The target is glutamyl-tRNA(Gln) synthetase from Alphaproteobacteria, possibly a single domain of it: MSHRLQELGIAAGEPFWLAVRGNLAKLAEVQAWWQVVSGPITPVITDAGFAASAAALLPAEPFDATTWKSWTQAVGAATGTKGKGLFMSLRQALTGLEHGPELAALLPLIGRDKALKRLAGEAA

The starting design is a 77-residue minibinder: SSEALKKFAKDVLKLILEGIKNMSEKEKKKFKKYVEEEGKPSKKELAEDYLDMKLELGEMTEKEALDFYEILDILNQ

Predicted complex (target, then binder):
């Protein structure tokens, strides 16, 4: 390993290891996506009325990269919510988490049926 | 949606195949032991052989490998 690192012109240090970990990080990123997409996750619902309003406004399939923005705008208008409160409440309902992959990309992978179940508080 | 899931699975396959292309000569020799196939392996089969190797070498957990197998199986649907 050390001899190989010197052949590549890289001192035995973090930059080379970070590049190798970068590929592993991409694989770990796939795991984070798959856990949310495949489920089941345990939704976090702090306001059932809000979640029901969001469910009623969820558009029909197919979902694409624009669906998240359109949906959250409709929910915000209908419920009088905005900003972090709006986005965090929906993220927690759909993923059970406060952080994670971009929901604009996740929502089409999760799909309408799972999203509705999660907004209803079902582990799905 | 089914189309989005298939695209995701294809992207994951591509990522694994890039990992195979970037192996050192030493790693390629090890990988040959896992790719001993009759006939010509598909890209999916080659990716699964790579996952088998990573799992056996302890470079991937059982849960991680099973998740990847499941993702790649989307390509069969």
């Amino acid at each position: 390993m050390s001899h190989r690192l010197q052949e590549l012109g890289i001192a035995a240090g973090e930059p080379f290891w970070l590049a190798v970990r970068g590929n592993l990080a991409k694989l770990a990123e796939v795991q984070a996506w798959w856990q949310v997409v495949s489920g089941p996750i345990t939704p976090v619902i702090t306001d059932a009325g809000f979640a029901a309003s969001a469910a009623a406004l969820l558009p029909a399939e197919p979902f694409d990269a624009t669906t998240w923005k359109s949906w959250t705008q409709a929910v915000g208008a209908a419920t009088g919510t905005k900003g972090k409160g709006l986005f965090m409440s929906l993220r927690q309902a759909l993923t059970g988490l406060e952080h994670g992959p971009e929901l604009a990309a996740l929502l089409p992978l999760i799909g309408r049926d799972k999203a509705l179940k999660r907004l209803a508080g079902e582990a799905a | 949606s089914s189309e989005a899931l298939k695209k995701f699975a294809k992207d994951v396959l591509k990522l694994i195949l890039e990992g195979i292309k970037n192996m050192s000569e030493k790693e390629k020799k090890k990988f040959k032991k896992y790719v001993e196939e009759e006939g010509k392996p598909s890209k999916k089969e080659l990716a699964e052989d790579y996952l088998d190797m990573k799992l056996e070498l302890g470079e991937m957990t059982e849960k991680e490998a099973l998740d990847f197998y499941e993702i790649l199986d989307i390509l069969n649907q």

The site is a mostly helical surface where the target presents L27, V30, W33, W34 and L109 alongside the polar K26 and Q31. From binder helix 1, F8, V12 and L15 lie across this patch, while S1 and A4 meet target P108. From helix 4, E64, D67, F68, E70, I71 and I74 cover target L27, V30, Q31 and W34. Every structure here, and every gain, loss or tie, is a computed estimate rather than a measurement. Each mutant alters the incumbent, the best binder so far, and is compared with it.

The first mutant, K43L, replaces a helix 3 lysine that has no stable contact with the target. It scores below the starting design and cannot be placed reliably on the target. The contacts offer no explanation, though a leucine here might disturb the binder's own fold.

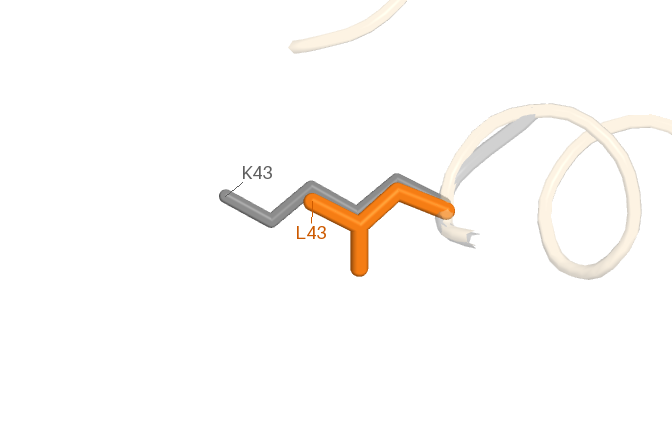
K43L overlaid on the earlier pose, with no target residue near enough to draw; close-ups show the old side chain in gray, the new one in orange and target residues in blue. The close-ups each come from a single predicted structure, whose polar contacts are dashed; the text goes by what most predictions agree on, which may be fewer bonds.

F8I changes the helix 1 phenylalanine that rests against target W33, W34 and L109. The mutation is predicted to diminish binding, and no dependable pose emerges. Isoleucine is still hydrophobic, but it probably lacks the reach and flat face to span these residues.

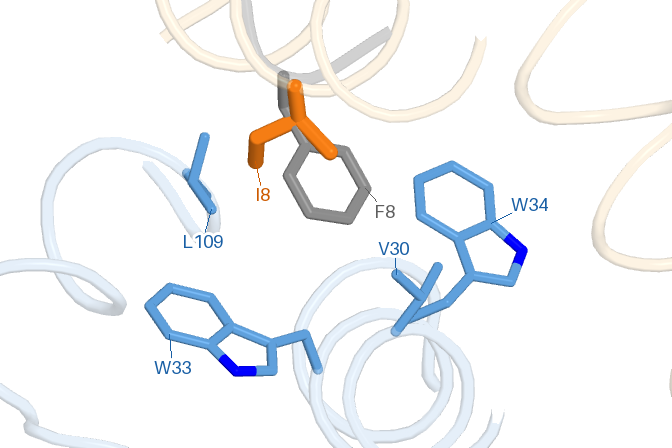
F8I overlaid on the earlier pose, with target V30, W33, W34 and L109.

In helix 4, F68H alters the ring that lies on target L27 and V30. This mutant scores below the incumbent, with its position on the target uncertain. Histidine's polar ring is likely a poor partner for those aliphatic side chains.

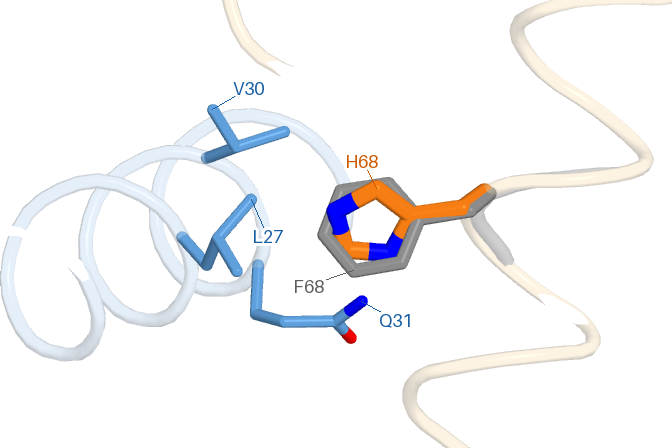
F68H overlaid on the earlier pose, with target L27, V30 and Q31.

D67K and E70K reverse two charges on helix 4, where D67 touches target Q31 and W34, and E70 both contacts W34 and hydrogen-bonds to it. Predicted binding diminishes, and the pose is unresolved. Lysine cannot accept a hydrogen bond from the indole NH, a plausible cost, though either mutation could be responsible.

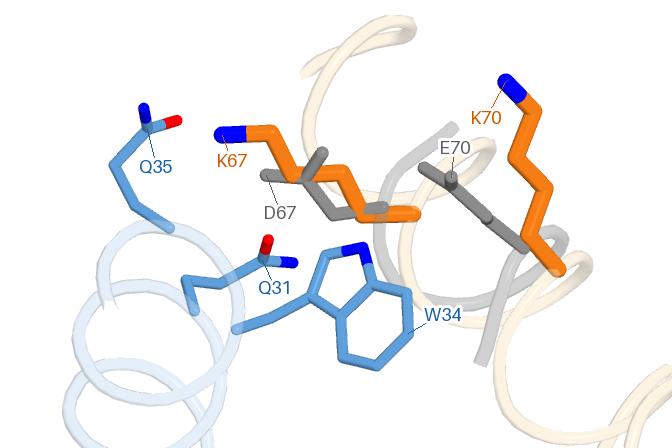
D67K and E70K with target Q31, W34 and Q35.

Another mutant combines D11Y in helix 1 with K43L; neither original residue holds a steady contact with the target. It scores below the incumbent and has no reliable pose. K43L does the same alone, so this says little about the tyrosine.

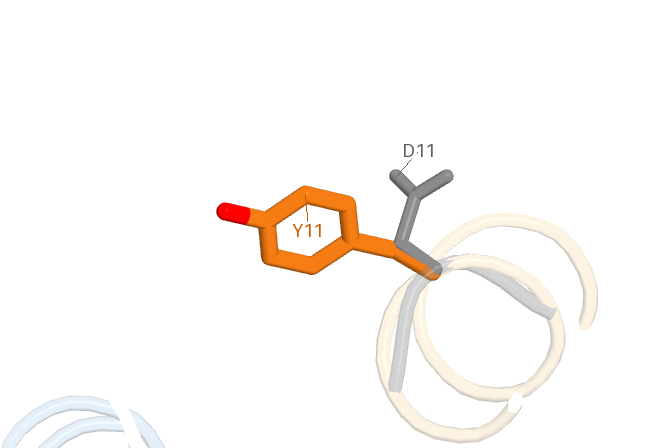
D11Y overlaid on the earlier pose, with no target residue near enough to draw.

L5D and K63S change residues at the rim: L5 grazes target W34, V37 and L109, and K63 brushes target Q31 and Q35. Together they are predicted to diminish binding, leaving the placement in doubt. A carboxylate beside hydrophobic residues is a reasonable suspect, but its effect is not isolated.

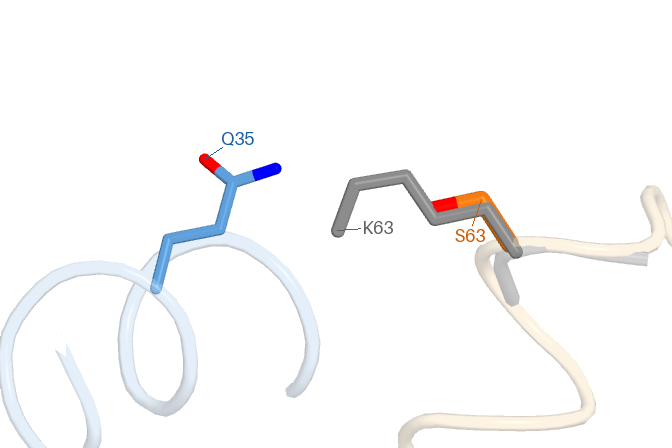
K63S overlaid on the earlier pose, with target Q35.

D11Y is next paired with D52K in helix 3, replacing two aspartates without lasting target contacts. The mutant scores far above the starting design and becomes the incumbent, carrying both mutations forward. Y11 lightly touches target K26 and V30, K52 makes no stable contact, and binder S1 gains a hydrogen bond to the backbone of target F63. The tyrosine may extend the hydrophobic face, and the charge shift may help, but such sparse contacts neither explain the size of the gain nor assign the credit.

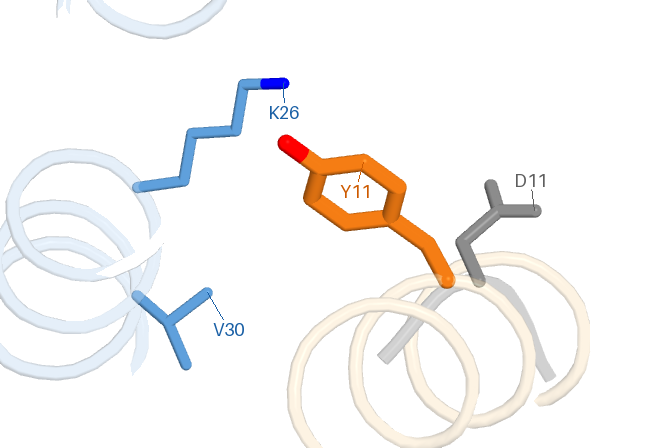
D11Y with target K26 and V30.

L5F and E18F add aromatic rings to helix 1, where L5 now sits against target L109 and E18 skims target N23. A large drop in binding is predicted. F5 reaches target W34, V37 and L109, F18 meets target A19 and N23, and binder N22 picks up target F16. However, binder S1 loses its bond to target F63, and A4 leaves target P108. The added bulk may shift the helix and unseat its N-terminal end.

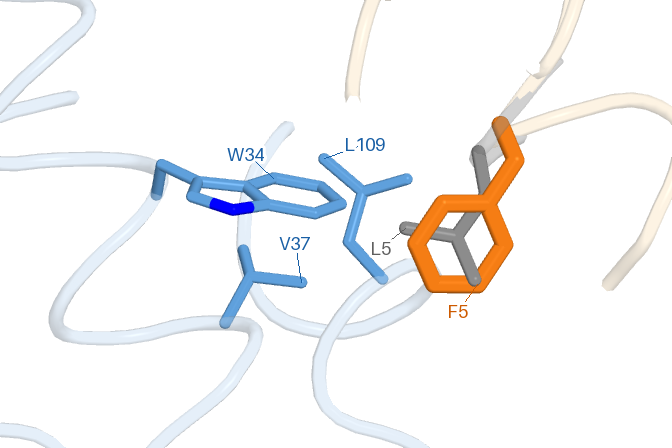
L5F with target W34, V37 and L109.

L15M and I71F alter both binding helices. L15 lies on target K26 and L27, with a backbone hydrogen bond to target N23, while I71 rests on target W34. The mutant scores far below the incumbent and yields no trustworthy pose. Both replacements are hydrophobic, which suggests that shape matters at one or both positions.

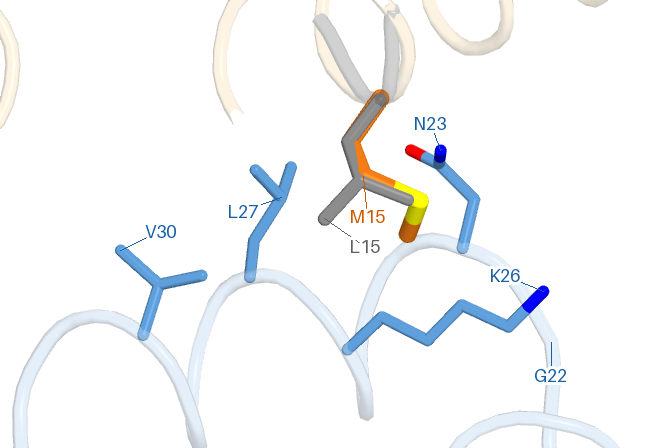
L15M overlaid on the earlier pose, with target G22, N23, K26, L27 and V30.

F68I removes the ring that, in this incumbent, covers target L27, V30 and Q31. It is predicted to diminish binding sharply. I68 only grazes target L27, and the bond from binder S1 to target F63 disappears. A side chain branched so close to the backbone probably fills this space poorly.

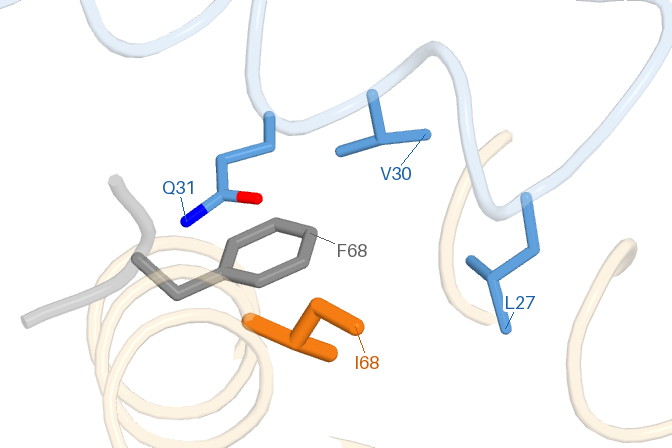
F68I with target L27, V30 and Q31.

D67E and F68Y are conservative changes to neighbours: D67 hydrogen-bonds to target Q31 and touches W34, and F68 contacts target L27, V30 and Q31. The pair scores below the incumbent. E67 keeps the aspartate's contacts. Y68 stays on target L27 and Q31 and bonds to the L27 backbone, but gives up V30, while binder S1 loses target F63. Accommodating the hydroxyl or the longer acid may displace the binder enough to outweigh the new bond.

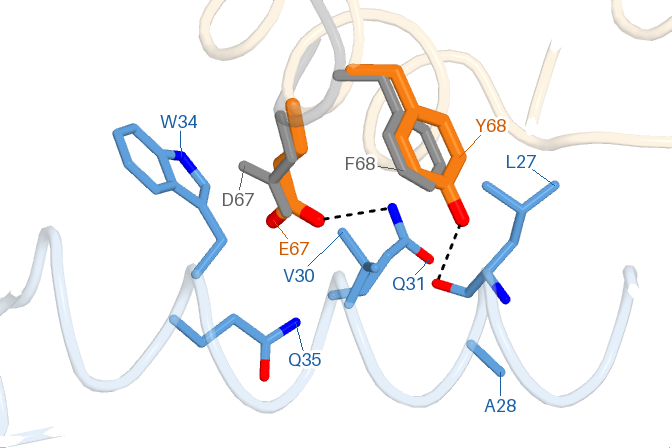
F68Y and D67E with target L27, A28, V30, Q31, W34 and Q35.

L5E and I16N put polar groups in helix 1, where L5 contacts target L109 and I16 just reaches target L27. Predicted binding diminishes greatly, and no convincing pose remains. As with L5D, an acid near the hydrophobic patch may be costly, though asparagine could also destabilize the helix.

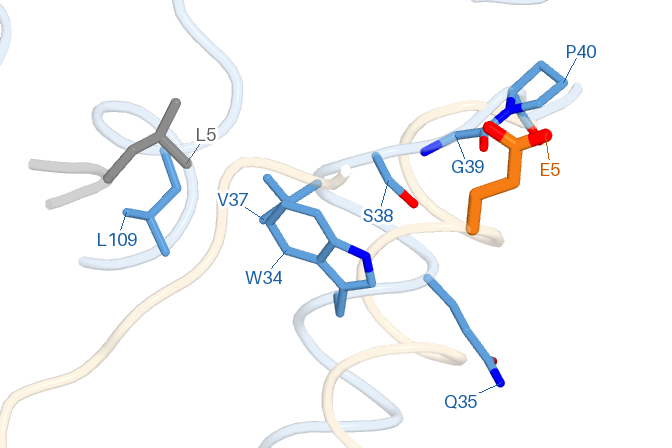
L5E overlaid on the earlier pose, with target W34, Q35, V37, S38, G39, P40 and L109.

L15V and F68L shrink the residues flanking target L27, of which L15 also meets target N23 and K26, and F68 target V30 and Q31. The mutant scores about level with the incumbent and is not kept. V15 preserves the leucine's contacts, whereas L68 retains only target Q31. Binder Y11 settles onto target V30 and E18 forms a salt bridge with target K26, while D67 loses its bond to target Q31. These gains may offset the losses, so a ring at 68 does not appear indispensable.

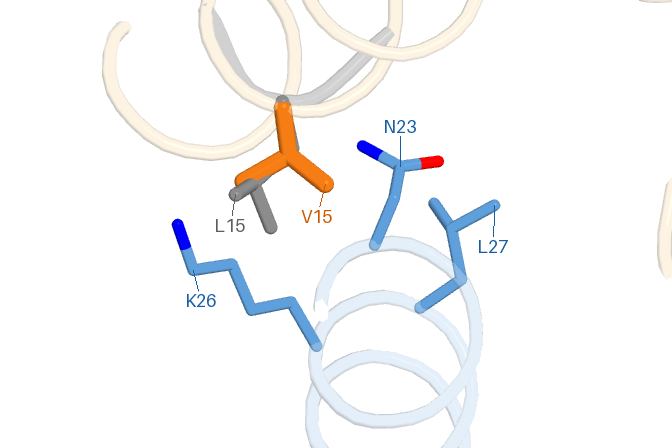
L15V with target N23, K26 and L27, the old binder overlaid on the new pose.

A4Y enlarges the alanine against target P108, and F68D places an acid where the ring meets target L27, V30 and Q31. This combination scores far below the incumbent, without a credible pose. Crowding at target P108 and burial of a charge are both plausible causes.

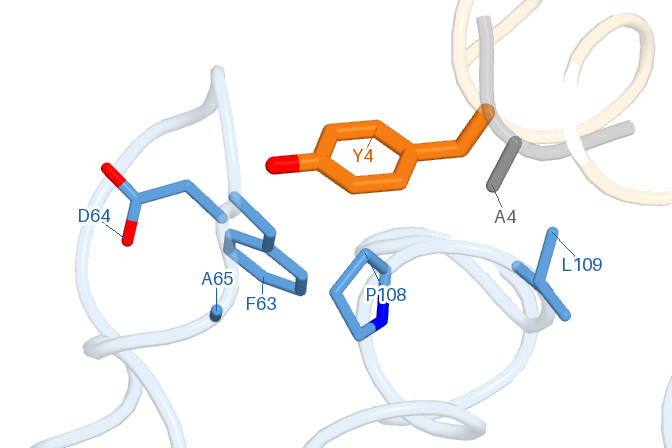
A4Y with target F63, D64, A65, P108 and L109.

E64K reverses the charge of a helix 4 residue lying against target Q31. Predicted binding is essentially unchanged, and the incumbent stays. K64 still touches target Q31, while contact with target V30 passes from binder F68 to Y11. The contact at 64 probably depends little on the sign of the charge.

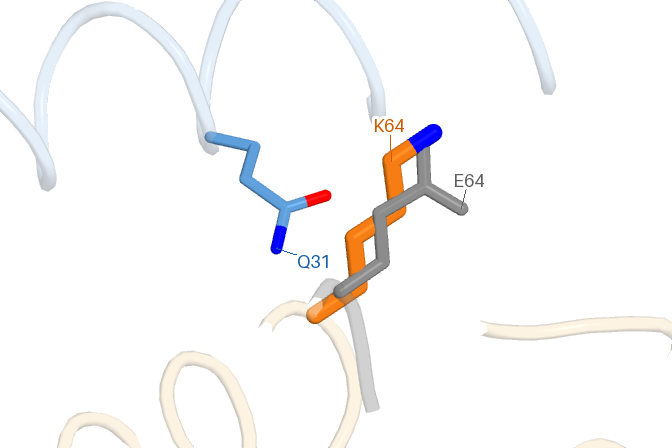
E64K with target Q31.

L15P and I74V change the leucine at target N23, K26 and L27 and an isoleucine on target W34. They are predicted to diminish binding severely, and the complex has no dependable arrangement. Proline likely disrupts helix 1, obscuring any effect of the valine.

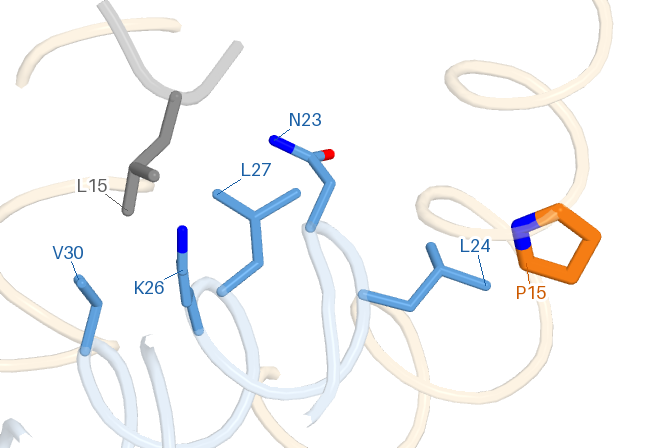
L15P overlaid on the earlier pose, with target N23, L24, K26, L27 and V30.

I16L, at a residue that skims target L27, accompanies F68I, which again removes the ring from target L27, V30 and Q31. The result scores far below the incumbent. Both new side chains merely brush target L27. Binder E64 gains a backbone hydrogen bond to target Q31, but S1 loses target F63, F8 loses target W34, and D67 loses its bond to target Q31. F68I alone seems enough to explain the drop, and I16L does not rescue it.

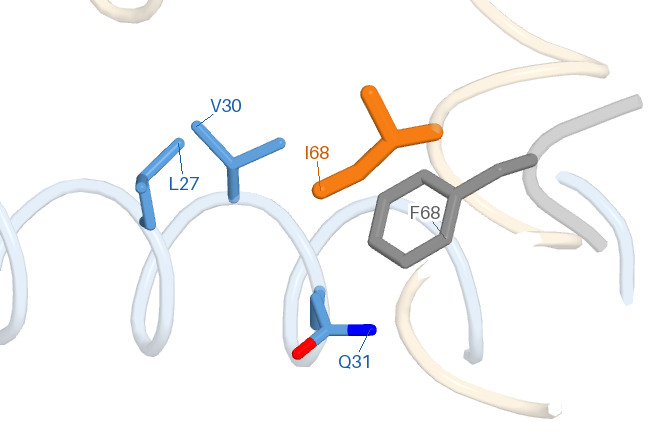
F68I with target L27, V30 and Q31.

I71K introduces a charge where isoleucine rests on target W34. The mutant scores far below the incumbent and cannot be positioned with confidence. Lysine probably removes close hydrophobic contact with the indole while partly burying its amine.

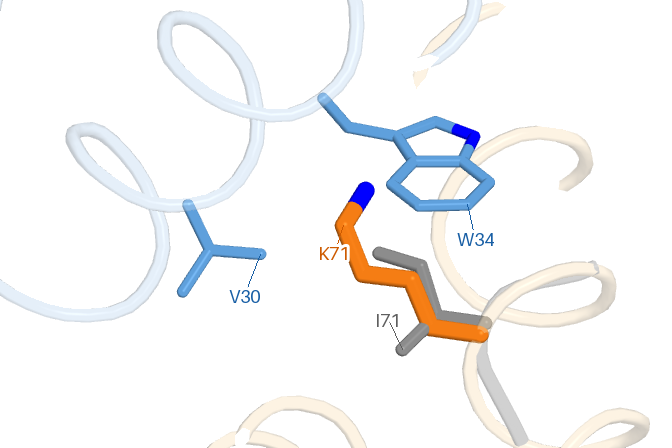
I71K overlaid on the earlier pose, with target V30 and W34.

D67N neutralizes the aspartate that bonds to target Q31 and touches W34. It is predicted to boost binding and becomes the incumbent. N67 keeps both interactions, binder L5 now reaches target W34, and E64 adds a backbone hydrogen bond to target Q31. An amide may supply the same polar contact with a smaller penalty for leaving water.

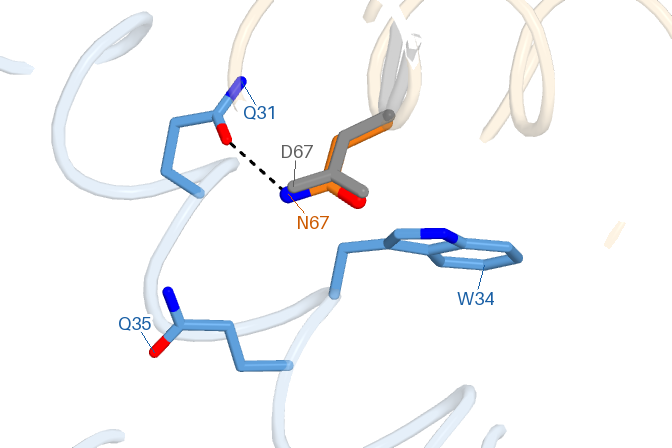
D67N with target Q31, W34 and Q35.

The best design overall carries D11Y, D52K and D67N, and scores far above the start with a confidently predicted interface: SSEALKKFAKYVLKLILEGIKNMSEKEKKKFKKYVEEEGKPSKKELAEDYLKMKLELGEMTEKEALNFYEILDILNQ

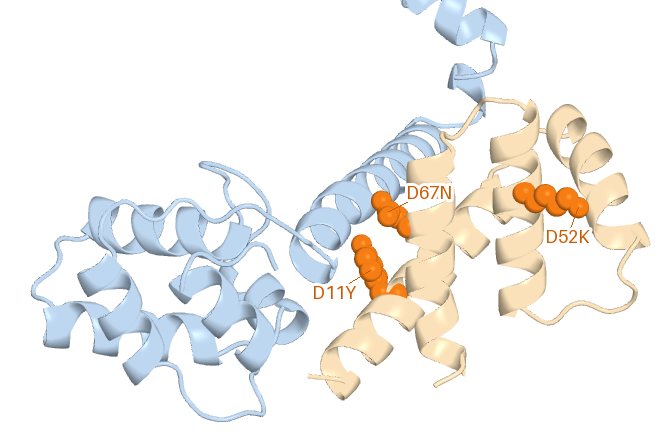
The final complex, with the target in pale blue, the binder in pale orange and side chains that differ from the start as orange spheres.

Against this target, the predictions favor well-fitted hydrophobic cover for L27, V30, W33, W34 and L109. On the binder, that means the aromatic F8 and the aliphatic I71, supported in the model by L5, V12, L15 and I74. Phenylalanine suits position 68; leucine is tolerated together with V15, but isoleucine and histidine are disfavored. At the polar edge, the predictions prefer neutral asparagine at 67 beside target Q31 and accept either charge at 64. They also support keeping E70 bonded to target W34, and Y11 and K52 as a pair.

The higher-scoring models seat binder S1 and A4 against the target loop at F63 and against P108, so that end is best left uncrowded. Avoid lysine at 71 and the remote K43L. On the weaker evidence of paired mutations, also avoid acids at 5 or 68, proline within helix 1, and extra aromatic bulk at the rim, where added contacts need not bring better predicted binding.